A protein surface that mixes acidic side chains with small nonpolar patches poses a double problem: a binder must cover the greasy parts while leaving nearby charges with water or a polar partner. The site considered here, a helical face of a DUF1330 domain-containing protein from Alphaproteobacteria, was of this kind, and the binder was a nanobody. All structures and outcomes below are unverified computational predictions, not measurements.

Target sequence: MTAFYIARVDITDRETYAEYARIAPGTVIAHGGKYRVRDGRTKTLEGKENNARNVVIEFPSFAQAEAWYNSPEYQAIIPTRQEASESDHFIVEGYW

Starting nanobody: EVQLVESGGGLVQAGGSLRLSCVASGITISGGAFAWYRQPPGNERDWVATIMPSVTHYADSVKGRFTVSRDNAKNTLYLQMNSLEPEDTATYYCWDLDNFIWGQGTLVTVSS

Structure prediction before any mutation:
Amino acid sequence: MTAFYIARVDITDRETYAEYARIAPGTVIAHGGKYRVRDGRTKTLEGKENNARNVVIEFPSFAQAEAWYNSPEYQAIIPTRQEASESDHFIVEGYW
Amino acid sequence: EVQLVESGGGLVQAGGSLRLSCVASGITISGGAFAWYRQPPGNERDWVATIMPSVTHYADSVKGRFTVSRDNAKNTLYLQMNSLEPEDTATYYCWDLDNFIWGQGTLVTVSS
Repeated sequence: MTAFYIARVDITDRETYAEYARIAPGTVIAHGGKYRVRDGRTKTLEGKENNARNVVIEFPSFAQAEAWYNSPEYQAIIPTRQEASESDHFIVEGYW
Repeated sequence: EVQLVESGGGLVQAGGSLRLSCVASGITISGGAFAWYRQPPGNERDWVATIMPSVTHYADSVKGRFTVSRDNAKNTLYLQMNSLEPEDTATYYCWDLDNFIWGQGTLVTVSS
């Protein structure tokens, strides 16, 4: 069953975040992930305004999404992302 | 062809220092992202440090003792290791985060 990594990212240092963002897709692809949303247009319909950079990555399974997140190559760049942004991150199982 | 070649490993007593080198060919290190990892005997590779174009990060276990730098003129990355402890014994690898290329590794042995 597919799984999705979802992040809402408030970038606080754009130059440093761009360095992270240049490298992150390679780590995703190496684990079978596919970006479905990468800072696409957002419209708030109800509730609190969401102006964050939205990221959705589809993985073939929950286990592969976890393996990606915990991989040495992704873990090496997490500190850069954390220095350059404030964000929420989670993995959710798909309904298919 | 992109290659990374580590050197500078050896035997050192606890409390000592070593400087490791990672010489790049086929790419320039300027503006690139690189990391150092180490693999203790019989264990998995552990992240040590990352050097990005604008920032550098270290694992908690090495903060204050290890320093990563780059010399663009020599196309070389350095890992300066001070106050070495027996638990720092490992094969050290450099990694090109942009191209997903490992070096061959260099062995560091820290005796008590």

Residues are numbered sequentially along each chain, not by an antibody scheme. The nanobody's CDR2 lay against target residues including Glu19, Ile23, Thr80 and Glu83. CDR3 reached Arg22, Ile23 and Ile77, and the framework covered Pro72, Ala76 and Pro79. Each variant was made from and compared with the reference, meaning the best design up to that point.

## M52L

Consider M52L. Relative to the reference, predicted affinity was lowered. Met52, in CDR2, had packed against the target's Glu19, Ile23 and Thr80. Leucine no longer reached Ile23, and the binder's His57 stopped packing on Glu83. Although similarly hydrophobic, leucine is shorter and branched, and probably fitted this space less well than a flexible methionine.

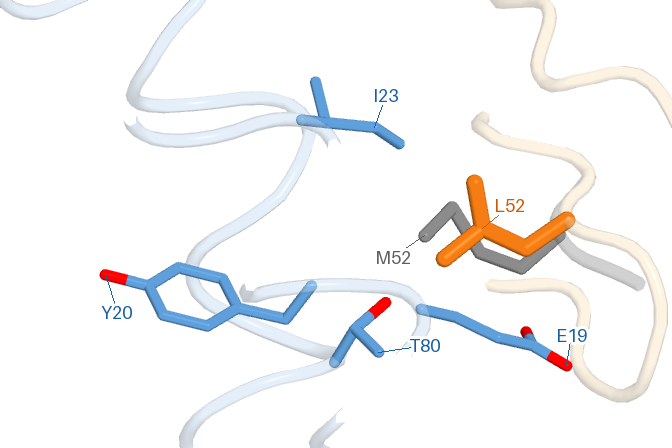
The M52L swap, with the old side chain in gray, the new one in orange and target residues Glu19, Tyr20, Ile23 and Thr80 in blue. These views use one predicted model apiece and draw its polar contacts as dashes; the description keeps to bonds found in a majority of the models.

## M52I/S54R

Predicted binding by the M52I/S54R variant trailed far behind that of the reference. Ile52 missed the target's Ile23, as did the binder's Leu97. Ser54, also in CDR2, had hydrogen-bonded to Glu19 through its backbone and side chain. Arginine kept the backbone bond and formed a salt bridge with the target's Glu15, but lost the side-chain bond. Either swap could have caused the decline.

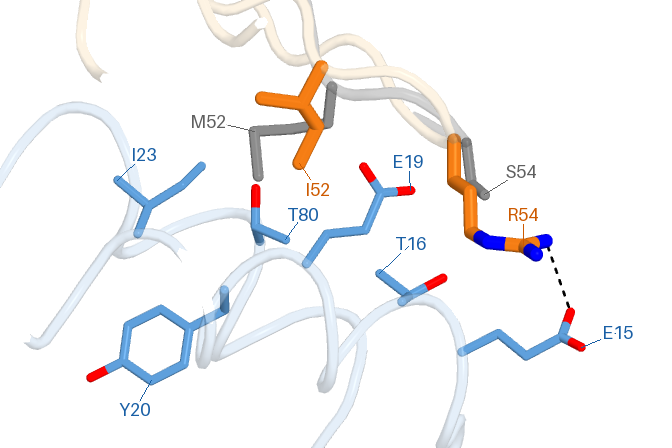
M52I/S54R beside target residues Glu15, Glu19, Ile23 and Thr80.

## H57N

In the H57N variant, the modelled interaction with the target was weakened. His57, in CDR2, had packed on the target's Pro79, Thr80 and Glu83 and hydrogen-bonded to Thr80 and Glu83. Asparagine preserved the hydrogen bonds but packed only on Pro79, suggesting that the histidine ring contributed shape as well as polar chemistry.

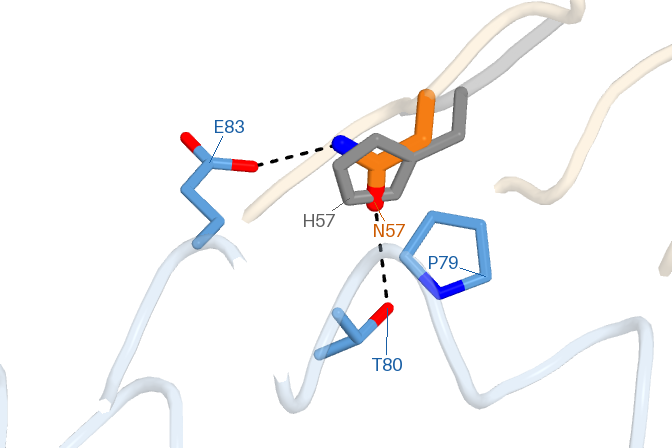
H57N with target residues Pro79, Thr80 and Glu83.

## M52L/S54T

Computed binding after M52L/S54T was worse than that of the reference. Thr54 retained serine's hydrogen bonding to the target's Glu19 and added packing against it, while Leu52 again fell short of Ile23. M52L had already been unfavorable alone, so this showed only that threonine did not rescue it.

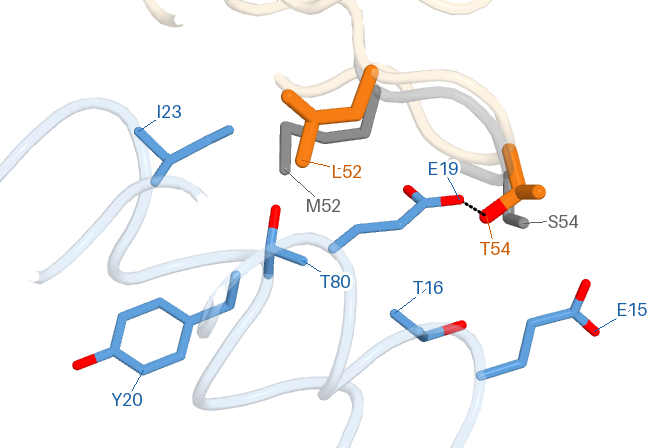
M52L/S54T near target residues Glu15, Glu19, Ile23 and Thr80.

## S54K/D98E

With S54K/D98E, predicted affinity fell below that of the reference. Lys54 gave up the hydrogen bonds to the target's Glu19 for a salt bridge with Glu15. In CDR3, Glu98 kept the salt bridge that aspartate had made with the target's Arg22. The loss at Glu19 was a plausible cause, though the effect of the longer acid could not be separated from it.

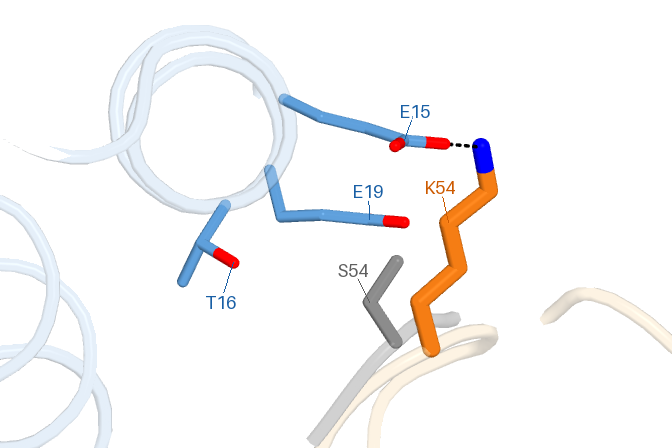
The S54K swap with target residues Glu15, Thr16 and Glu19.

## W95A

Predicted binding by the W95A variant surpassed that of the reference. Trp95, in CDR3, had only grazed the target's Glu73, and alanine made no lasting contact. Elsewhere, the binder's Val55 gained packing on Glu83 and Leu97 lost it on Ile77. These changes did not clearly explain the gain, although removing a bulky ring may have let the surfaces settle together. This variant became the reference.

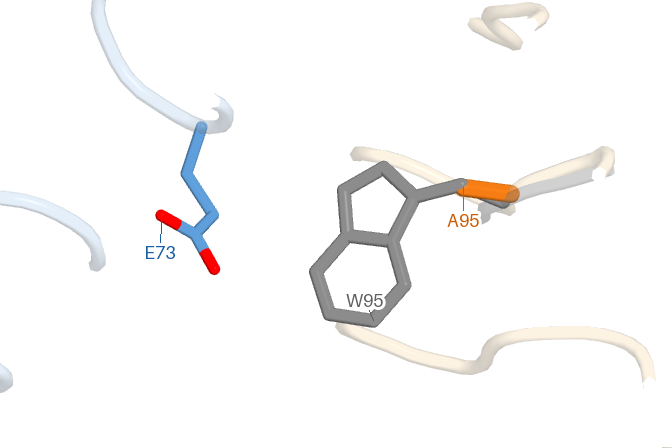
W95A opposite the target's Glu73.

## S54Y

In the S54Y variant, the predicted interaction was greatly weakened. Tyrosine lay against the target's Glu15 and Glu19 but made none of serine's hydrogen bonds. The binder's Met52 also shifted away from Glu19 and Ile23 toward Ile77, and Val55 left Glu83. A large ring apparently could not replace a small hydroxyl-bearing residue here without disturbing the loop.

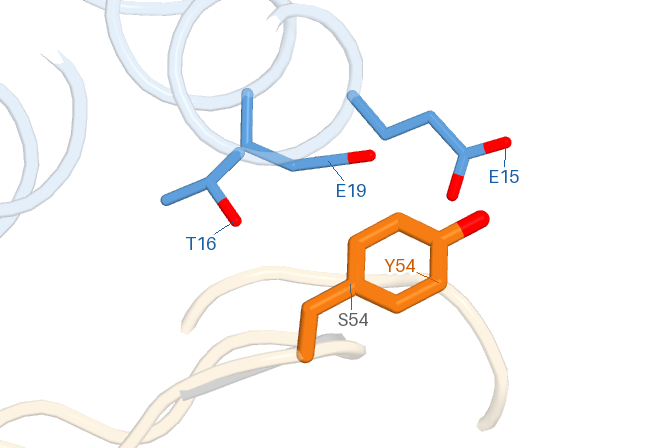
S54Y beside target residues Glu15, Thr16 and Glu19.

## V55R/A95W

Modelled binding after V55R/A95W was poorer than that of the reference. Val55, in CDR2, had packed on the target's Thr16, Thr80 and Glu83. Arginine instead formed salt bridges with Asp13 and Glu83 and a hydrogen bond to Thr16, while the binder's His57 lost its bond to Glu83. The restored Trp95 rested on Glu73. Since this undid a favorable swap, arginine was not necessarily responsible, but its salt bridges did not make up the difference.

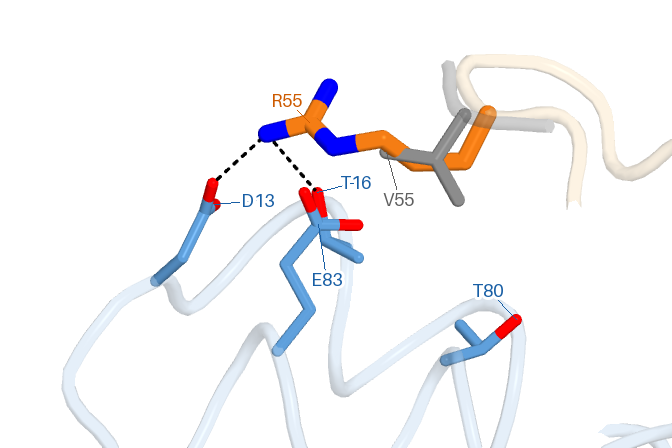
The V55R swap among target residues Asp13, Thr16, Thr80 and Glu83.

## H57D

Consider H57D. Its predicted affinity was far lower than that of the reference. Aspartate still touched the target's Pro79, but lost histidine's packing on Thr80 and Glu83 and the hydrogen bond to Glu83. It also placed a negative charge close to that glutamate, so repulsion probably compounded the loss of the ring.

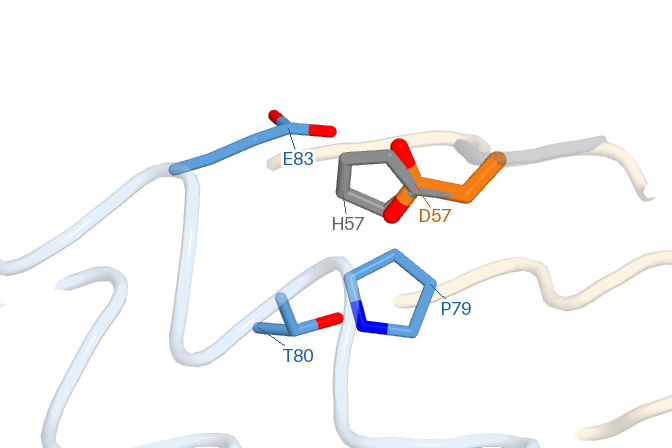
H57D facing target residues Pro79, Thr80 and Glu83.

## M52V/L97G

Predicted binding by M52V/L97G lagged far behind that of the reference. The variant could not be placed on the target with confidence, so its contacts were unknown. In the reference, Met52 and the CDR3 residue Leu97 both touched the target's Ile23, and Leu97 also covered Ala76. Shrinking both may have stripped too much nonpolar surface from the interface.

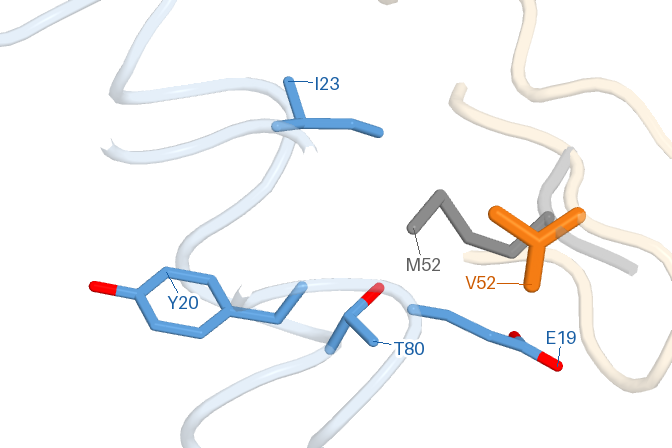
The M52V swap, with the variant laid onto the reference pose, near target residues Glu19, Ile23 and Thr80.

## P53S/V55Y

In the P53S/V55Y variant, the computed interaction was much weaker. Pro53, in CDR2, had packed on the target's Glu19, and serine bonded to that residue through its backbone instead. Tyr55 hydrogen-bonded to Asp13 and kept valine's packing on Thr16 and Glu83, but not Thr80. The unchanged Ser54 lost its hydrogen bonds to Glu19, suggesting that one or both swaps had repositioned the loop.

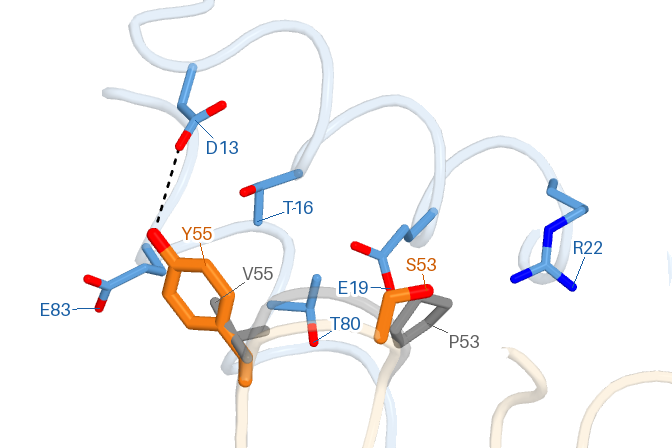
P53S/V55Y with target residues Asp13, Thr16, Glu19, Thr80 and Glu83.

## M52Q/L97S

Binding after M52Q/L97S was predicted to be far worse than that of the reference. No reliable placement emerged, which left any explanation tentative. Glutamine is close to methionine in length, but both swaps put polar groups where hydrophobic side chains had covered the target's Ile23, and an isoleucine side chain offers no hydrogen-bonding partner.

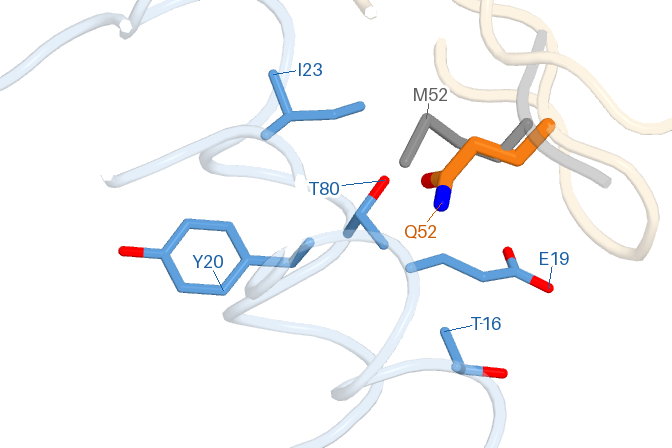
The M52Q swap, with the variant superimposed on the reference pose, beside target residues Glu19, Ile23 and Thr80.

## H57R

With H57R, predicted affinity dropped far below that of the reference. Arginine might seem a natural partner for the target's Glu83, yet it formed no salt bridge. It packed on Pro79 and Glu83, losing histidine's hydrogen bond and the contact with Thr80. The binder's Met52 also moved from Ile23 to Ile77, and Val55 left Glu83. Fit seemed to matter more here than opposite charge.

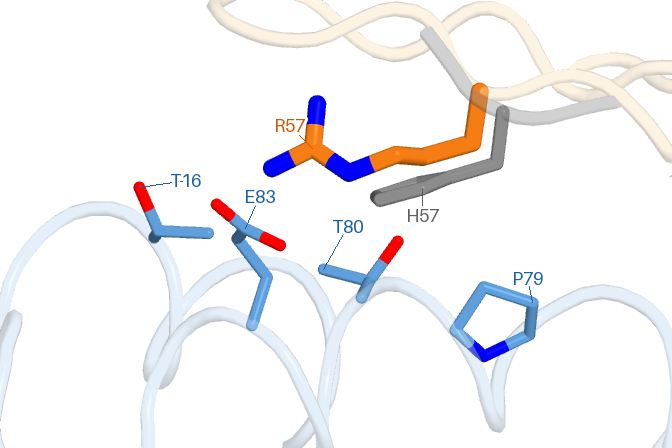
H57R near target residues Pro79, Thr80 and Glu83.

## M52F

Modelled binding by the M52F variant fell short of that of the reference. Phenylalanine kept methionine's contacts with the target's Glu19, Ile23 and Thr80 and added Ile77, while the binder's Ala33 and Asp98 gained contact with Ile23. However, Val55 lost Glu83 and Leu97 lost Ala76. Reaching Ile23 was therefore not sufficient, and the rigid ring may have displaced its neighbors.

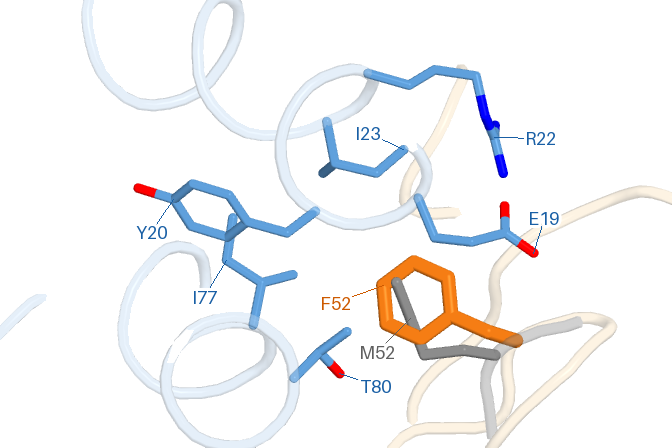
M52F among target residues Glu19, Ile23, Ile77 and Thr80.

## P53T/S54D

In the P53T/S54D variant, the predicted interaction was weakened. Thr53 replaced proline's packing on the target's Glu19 with backbone and side-chain hydrogen bonds. Asp54 lost serine's bonds to Glu19 and sat near the like-charged Glu15. That repulsion may have outweighed the new bonding, though neither swap was tried alone.

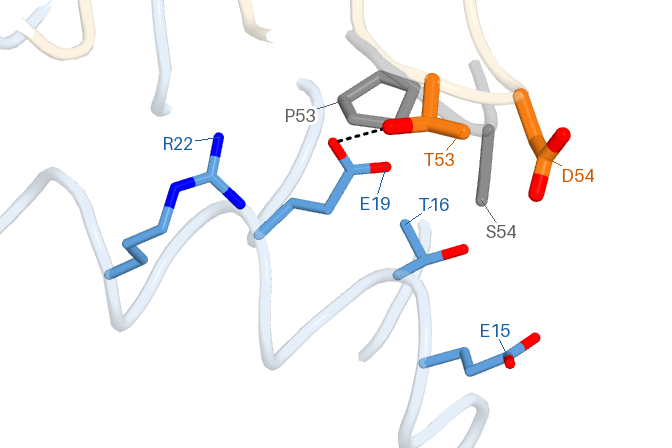
P53T/S54D beside target residues Glu15, Thr16, Glu19 and Arg22.

## L97M/F100N

Predicted binding after L97M/F100N was better than that of the reference. Met97 kept leucine's packing on the target's Ile23 and Ala76 and extended it to Ile77. Phe100, also in CDR3, had rested on Gly26 and Thr27, whereas asparagine made no persistent contact. In the framework, Tyr37 lost its hydrogen bond to the Pro72 backbone but gained packing on Glu73, and Trp47 gained Pro72 and Gln75. Fuller coverage of the nonpolar patch may have helped, but the credit belonged to the pair, and both swaps were kept.

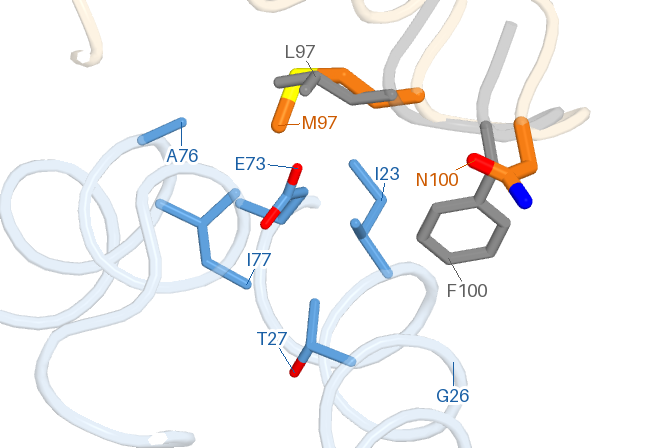
L97M/F100N with target residues Ile23, Gly26, Thr27, Ala76 and Ile77.

## The final design

The best design overall was W95A/L97M/F100N. It was predicted to bind better than the starting nanobody, and its interface was modelled with confidence.

Final nanobody: EVQLVESGGGLVQAGGSLRLSCVASGITISGGAFAWYRQPPGNERDWVATIMPSVTHYADSVKGRFTVSRDNAKNTLYLQMNSLEPEDTATYYCADMDNNIWGQGTLVTVSS

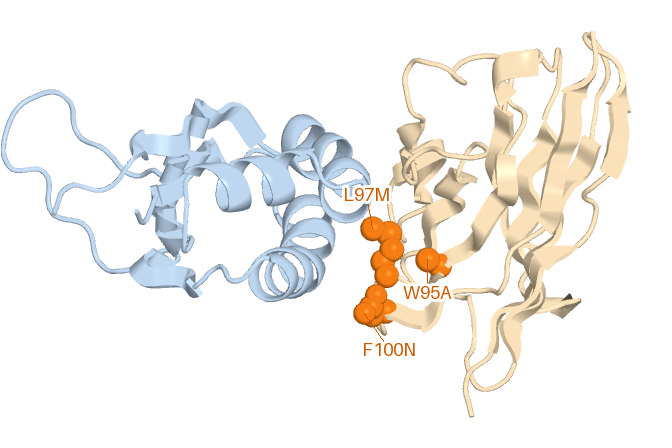
The whole final complex, with the target in pale blue, the binder in pale orange and the side chains that differ from the start as orange spheres.

## What this target wants

The predictions favored flexible hydrophobic side chains around the target's Ile23. The binder's Met52 spanned Glu19, Ile23 and Thr80, while Met97 covered Ile23, Ala76 and Ile77. Branched or aromatic replacements at 52 fared worse, and making both positions small or polar was strongly disfavored.

Along the acidic edge, the predictions favored compact, well-placed residues in CDR2: Pro53 and Ser54 against the target's Glu19, Val55 against Thr16, Thr80 and Glu83, and His57 both packing on and hydrogen-bonding to Glu83. No variant that added a positive charge at 54, 55 or 57 came out ahead, even when salt bridges formed. The same results argued against acids at 54 or 57 and against a large ring at 54.

The rest of the modelled interface relied on framework residues Tyr37 and Trp47 over the target's Pro72 to Pro79 stretch, Thr50 bonded to the Ala76 backbone, Arg45 and Trp102 at Glu73, and Asp98 paired with Arg22, although these were never varied alone. Peripheral CDR3 aromatics appeared dispensable: alanine was favored over tryptophan at 95, and asparagine was acceptable at 100 alongside Met97.